# Reshaping a minibinder for a tetratricopeptide repeat protein

The surface our binder covered was a stretch of helices and connecting loops, with exposed aromatic rings lying among charged side chains. It belonged to a tetratricopeptide repeat-containing protein from Sphingobacteriaceae, and the binder, 63 residues long, laid two helices across it.

Here is the target: MIIFEGSRVDKFKYCNMSNRIEELTVFLQESPKDPFLKYALTMEYRKMGDVVKTRAGFEELVRDHADYVGTYYHYAKFLEEQQEKEEALLIYQKGMEIAQQKRNRHAYGELLGAYNLALGVSEDDDWDD

And here is the starting binder: SPAERIERLRRRIAAVGQIYLELKEAASEPDASAFTTIMIEDAEDTLESYLEELRAAIEAEQQ

Co-folded model of the target and the binder:
């Protein structure tokens, strides 16, 4: 519904996203150890296409909230988008380890599937299948 | 101040509630991943925690 205000056309959406980003940033100042808020802020930056802040957000989540299983699938997918396949595979593996420790079979299966897809795709043959 | 804390908690609950509703919408898609459901559960736990904090703050102010 609300796509943008204050700007025409495409910039309309950025105004709404900026407001939520500002709110989440303030909330994190009050609760800096809340992994859901950091995840939410990171995903807002990802929607904006802000690669630098997206990467920083995921790095912080892994560093400070290593047991937050929701991070690893999205972070690895982001790394694939950035053409960082080797690091993406490492992140998938770490996520599988965390999912196993938490006995979360569903998360483990999703991470394993994404890992195998990324691993089995050669640099030159992505589209043959 | 206590009143400012209550207002900040209300704003936080509203913002996270909007994110929760967006996750619920995403989960209704045929190709939604299991991680959407995991994030919904995390949002619910987060909201429950904030609501408890809000209730306690309101009770403390009314003392």
């Amino acid at each position: 519904m609300i796509i943008f205000e204050g700007s025409r056309v495409d910039k309309f959406k950025y105004c709404n996203m900026s407001n939520r980003i500002e709110e989440l940033t303030v909330f994190l100042q009050e609760s800096p150890k809340d992994p859901f808020l950091k995840y939410a802020l990171t995903m807002e930056y990802r929607k904006m296409g802000d690669v630098v802040k997206t990467r920083a957000g995921f790095e912080e989540l892994v560093r400070d909230h290593a047991d937050y299983v929701g991070t690893y699938y999205h972070y690895a997918k982001f790394l694939e988008e950035q053409q960082e396949k080797e690091e993406a595979l490492l992140i998938y593996q770490k996520g599988m380890e965390i999912a196993q420790q938490k006995r979360n079979r569903h998360a483990y299966g999703e991470l394993l599937g994404a890992y195998n897809l990324a691993l089995g795709v050669s640099e030159d043959d992505d589209w043959d299948d | 101040s206590p009143a400012e804390r209550i207002e900040r908690l209300r704003r936080r609950i509203a913002a996270v509630g909007q994110i929760y509703l967006e996750l619920k919408e995403a989960a209704s898609e045929p190709d939604a991943s299991a991680f959407t459901t995991i994030m919904i559960e995390d949002a619910e736990d987060t909201l429950e925690s904030y609501l408890e904090e809000l209730r306690a703050a309101i009770e403390a102010e009314q003392q």

Every structure and binding effect I describe was computed, not measured. At each step, a script made a change to the best design so far, which I'll call the reference.

## 1. S33->Y

The script tried S33->Y, and binding dropped, per the model. The serine, in a binder loop, had rested against target Y73, whereas tyrosine only grazed it. The bulkier ring apparently found no useful seat there, so serine stayed.

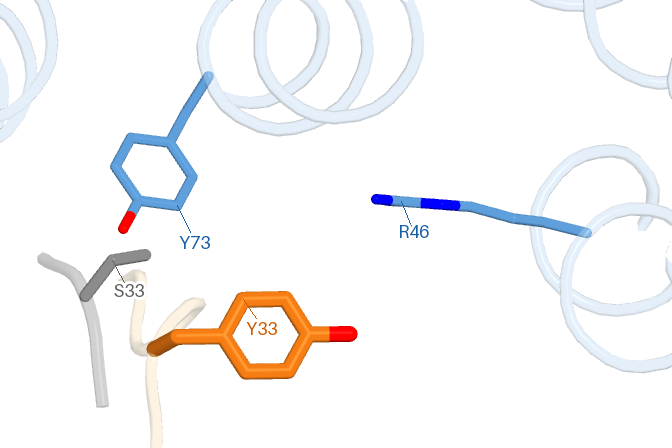
S33->Y near target R46 and Y73, with the old binder laid onto the new pose, the old side chain gray, the new one orange and target residues blue. Dashes in these pictures mark polar contacts in a single prediction; the discussion ignores those that don't recur across predictions.

## 2. E22->D

Predicted binding strength for E22->D was lower than for the reference. On the binder's first helix, glutamate had formed salt bridges with target R20 and K47, despite the like-charged E44 nearby. Aspartate kept only R20, perhaps because it is a carbon shorter. Glutamate was retained.

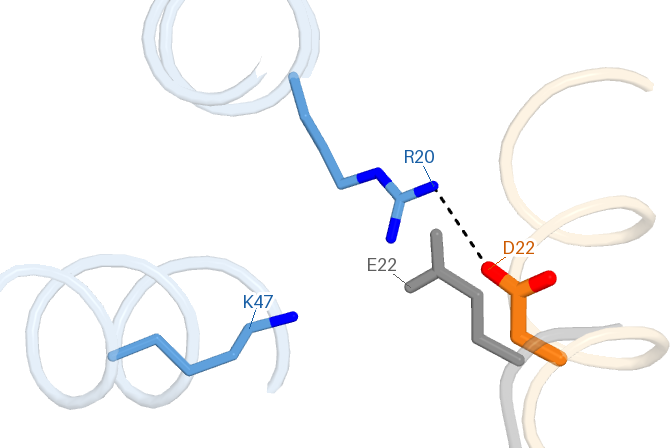
E22->D with target R20 and K47.

## 3. D42->M

Against the target, the D42->M variant was predicted to perform far better than the reference. Aspartate, on the binder's second helix, had leaned on target Y68 and hydrogen-bonded to it. Methionine gave up that bond but spread across Y68, V69 and G70, while binder M39 gained contact with target H74.

My reading is that this patch suited a long, nonpolar side chain, which is cheaper to bury than a charge. This variant became the reference.

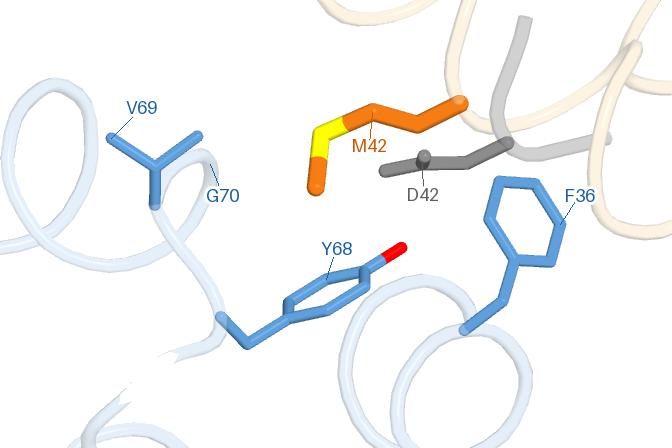
D42->M among target F36, Y68, V69 and G70.

## 4. Y50->T

After Y50->T, the computed affinity was far lower. Farther along the second helix, tyrosine had lain against D34 in a target loop and hydrogen-bonded to it. Threonine made no lasting contact, and the losses spread: binder M39 left target H74, and binder M42 left target G70. Threonine has a hydroxyl too, but presumably could not reach. The change was dropped.

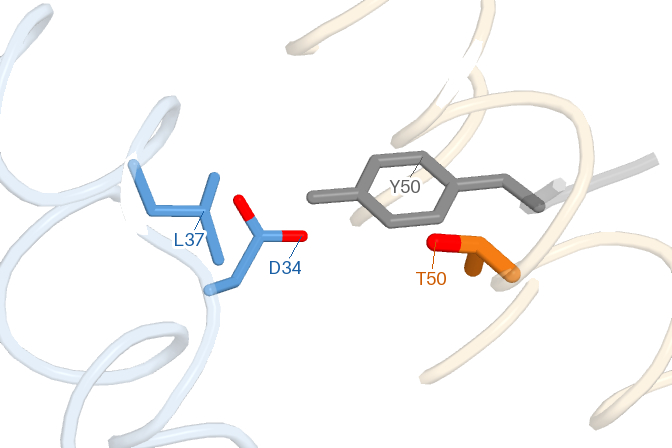
Y50->T near target D34 and L37.

## 5. M42->T

Should M42->T be made, the prediction ran, recognition of the target would deteriorate. Threonine still touched target Y68 but lost methionine's reach to V69 and G70. Like the original aspartate, it is short and polar, which supported the idea that nonpolar length mattered here. Methionine stayed.

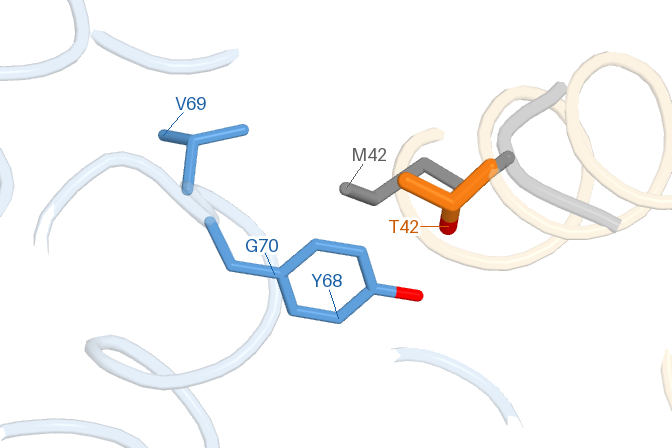
M42->T beside target Y68, V69 and G70.

## 6. Y50->R

In silico, Y50->R lowered affinity sharply. Where tyrosine had engaged target D34, I have no new contacts to offer, because the variant could not be placed reliably. You might expect arginine to pair with aspartate, but opposite charge was apparently no substitute for a rigid ring and its hydroxyl. The reference stood.

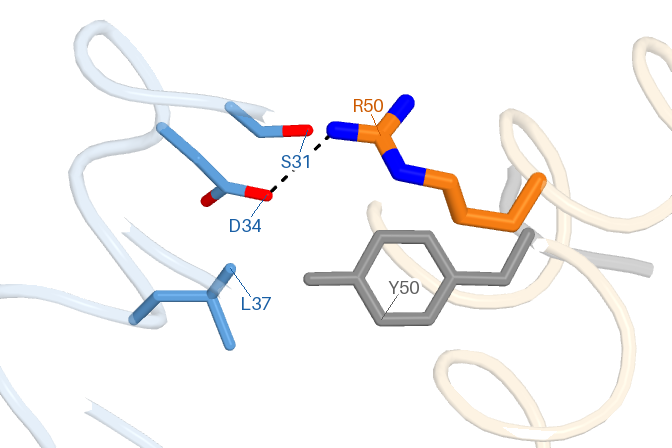
Y50->R with target S31, D34 and L37.

## 7. Y50->L

Next came Y50->L, and binding fell steeply, per the model. The complex was too uncertain to show what replaced tyrosine's contact with target D34. Leucine's side chain cannot hydrogen-bond, so I infer that nonpolar bulk alone was insufficient. Tyrosine was kept.

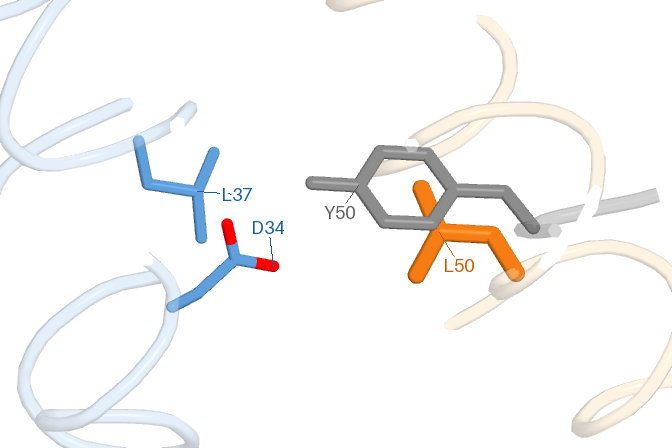
Y50->L with target D34 and L37.

## 8. A43->H

Modelled binding strength for A43->H seemed level with the reference. Alanine and histidine both sat against target F36 from the second helix. Meanwhile, binder M39 lost target G70, and binder M42 lost target V69. There appeared to be room for a ring but no net benefit, and alanine remained.

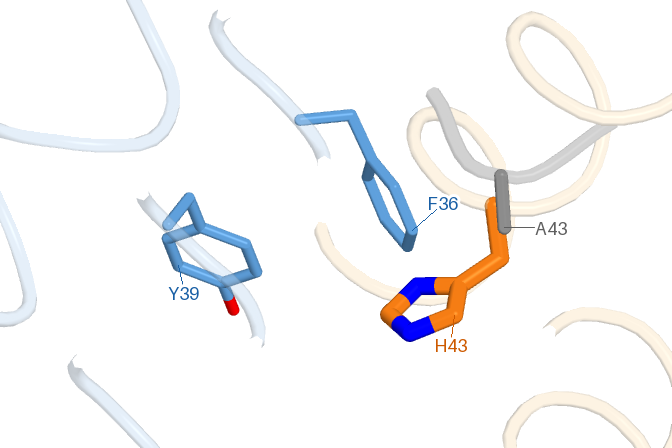
A43->H beside target F36 and Y39.

## 9. F35->E

The F35->E variant performed better against the target than the reference, by prediction. Early in the second helix, phenylalanine had nestled among target G70, Y73, A107 and E110. Glutamate instead formed a salt bridge with target R46 and lay against Y73 and H74.

Notice that the whole binder shifted. Its A34 and I38 gained target Y73, and its T37 hydrogen-bonded to target H106. In exchange, I38 left target H106 and A107, and binder R8 lost its salt bridge to target E30. The benefit may have come from the new charge pair, the new seating, or both. The reference now carried E35 alongside M42.

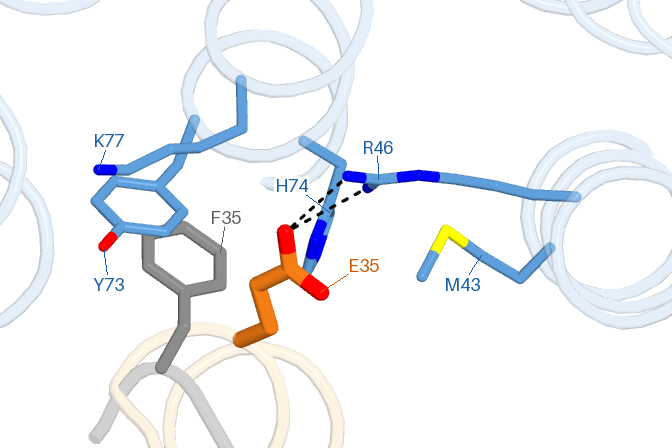
F35->E among target M43, R46, Y73, H74 and K77, with the old binder superimposed on the new pose.

## 10. S33->D

After S33->D, predicted affinity was about the same. In this reference, the loop serine had no persistent contact with the target, and aspartate found none either, which probably made the added charge harmless. Binder I38 lost target H74 without evident cost. The change was not adopted.

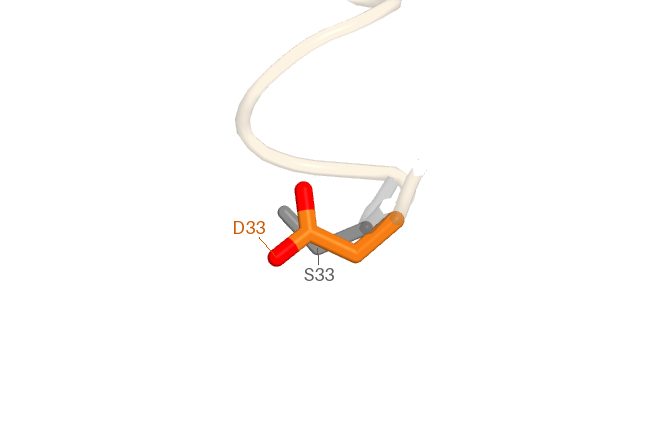
S33->D, with no target residue close enough to draw.

## 11. A15->V

With A15->V, recognition of the target was expected to continue essentially unaltered. Alanine, on the first helix, had touched target F27. Valine added target E23, and binder R12 gained a salt bridge with target E30. Why these additions brought no advantage, the contacts did not reveal. The reference kept alanine.

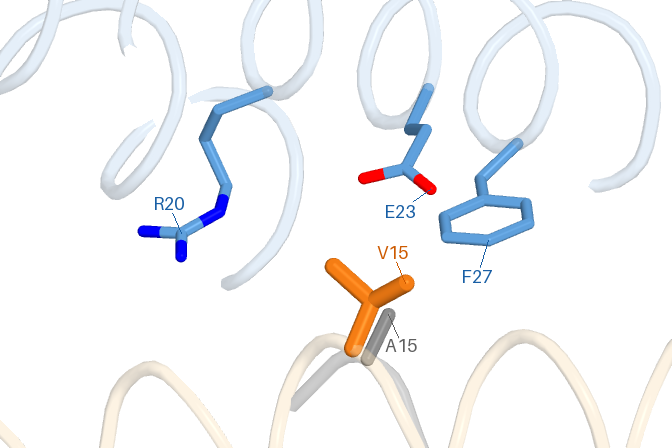
A15->V near target R20, E23 and F27.

## 12. I38->V

In silico, I38->V greatly reduced affinity. From the second helix, isoleucine had fitted against target Y73, H74 and E110, while valine merely brushed H74 and E110. Binder A34 also left target Y73, and hydrogen bonds disappeared from binder R12 to target S31 and from binder T37 to target H106.

All that followed the removal of one carbon, suggesting that isoleucine helped seat the whole binder. It stayed.

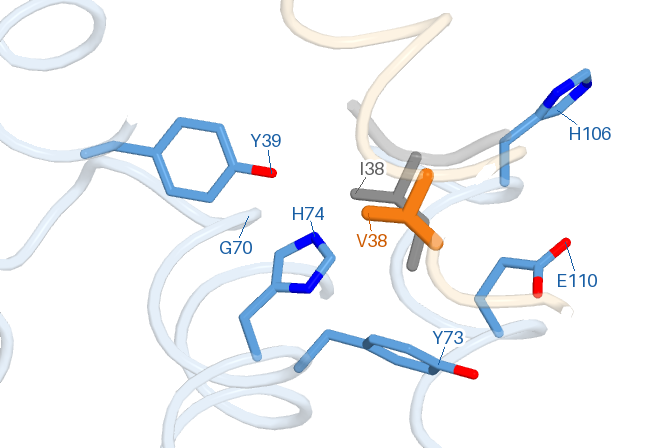
I38->V among target Y39, G70, Y73, H74, H106 and E110.

## 13. Y50->V

When Y50->V was tried, modelled binding dropped heavily. Tyrosine had bonded to target D34, but no trustworthy arrangement emerged for valine. Like threonine, arginine and leucine, it lacks an aromatic ring tipped with a hydroxyl, plausibly the combination this site needed. The reference was unchanged.

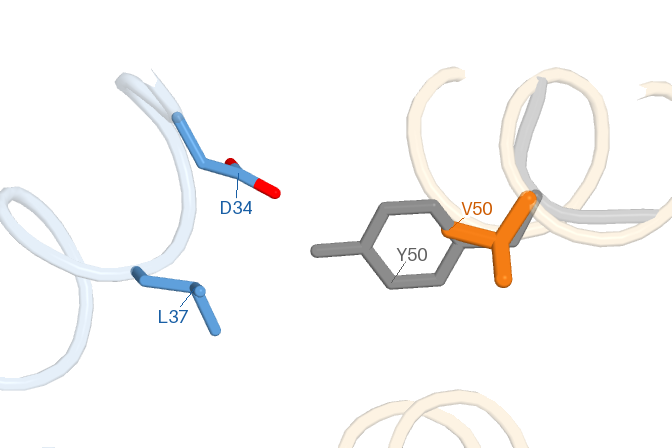
Y50->V near target D34 and L37, with the variant laid onto the earlier design's pose.

## 14. A34->G

Computed binding strength for A34->G seemed comparable to the reference. Alanine, at the start of the second helix, had rested on target Y73 and E110, which glycine only skimmed. Binder R12 lost its hydrogen bond to target S31, and binder I38 lost target H74. The methyl group apparently contributed little, but with no gain, alanine stayed.

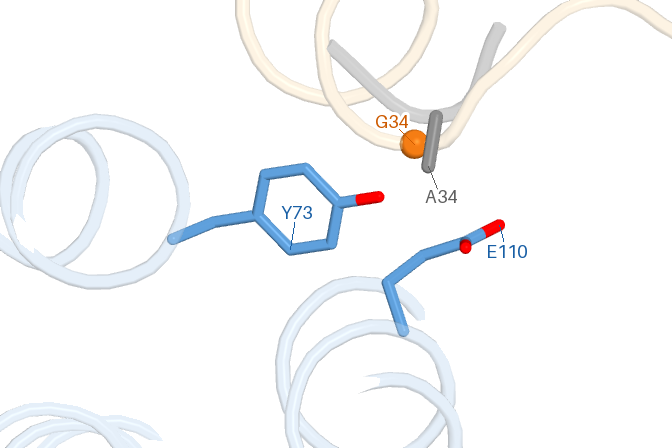
A34->G beside target Y73 and E110.

## 15. E22->Q

The E22->Q variant was predicted to perform on par with the reference. Glutamate's salt bridge with target R20 became a hydrogen bond from glutamine. Recall that the shorter aspartate had fared worse: reach may have mattered more than charge, although that comparison used an earlier reference. Glutamate was carried forward.

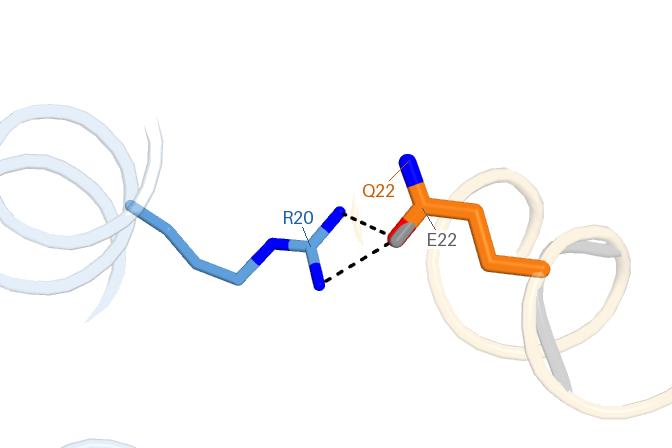
E22->Q with target R20.

## 16. M39->I

After M39->I, the expected affinity was far lower. Methionine, on the second helix, had reached target Y39, A40 and M43. Isoleucine kept Y39 but traded the others for G70. Binder A34 lost target Y73, and binder T37 lost its bond to target H106, although binder R8 regained its salt bridge with target E30.

Isoleucine branches near the backbone and probably could not follow methionine's longer, flexible path. The change was rejected.

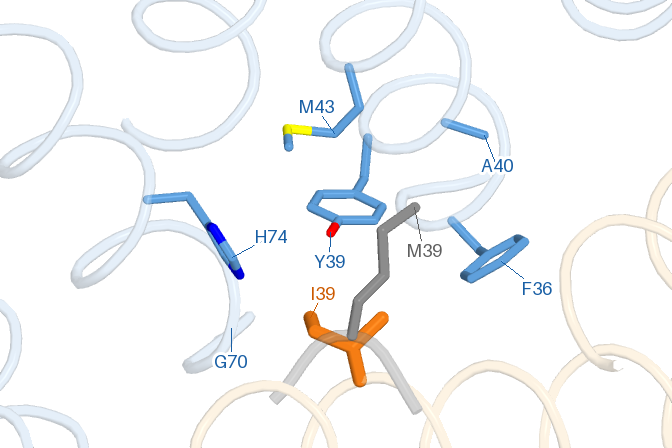
M39->I among target F36, Y39, A40, M43, G70 and H74.

## What this target wanted from a binder

The best design carried D42->M and F35->E. It was predicted to bind far better than the start, with a confidently modelled interface.

Here is its sequence: SPAERIERLRRRIAAVGQIYLELKEAASEPDASAETTIMIEMAEDTLESYLEELRAAIEAEQQ

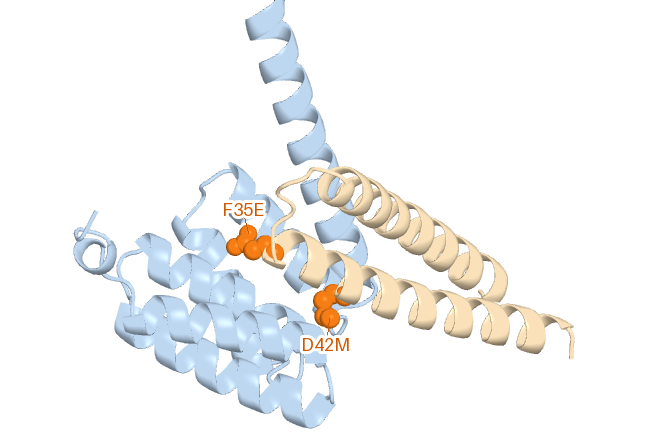
The final complex, with the target pale blue, the binder pale orange and side chains that differ from the start as orange spheres.

So what should you take away? The predictions favored a second helix with well-fitted nonpolar side chains: isoleucine at 38 against target Y73, H74 and E110, methionine at 39 against target Y39, A40 and M43, and methionine at 42 across target Y68, V69 and G70. Flanking that core, they favored glutamate at 35, paired with target R46, and tyrosine at 50, bonded to target D34.

On the first helix, which covered target F27 and F36, they favored a long polar side chain at 22 facing target R20. Binder positions 15, 34 and 43 tolerated the changes tried, without benefit. They argued against tyrosine at binder position 33, against shortening 22, 38 or 42, against isoleucine's branched shape at 39, and against every replacement tried for Y50.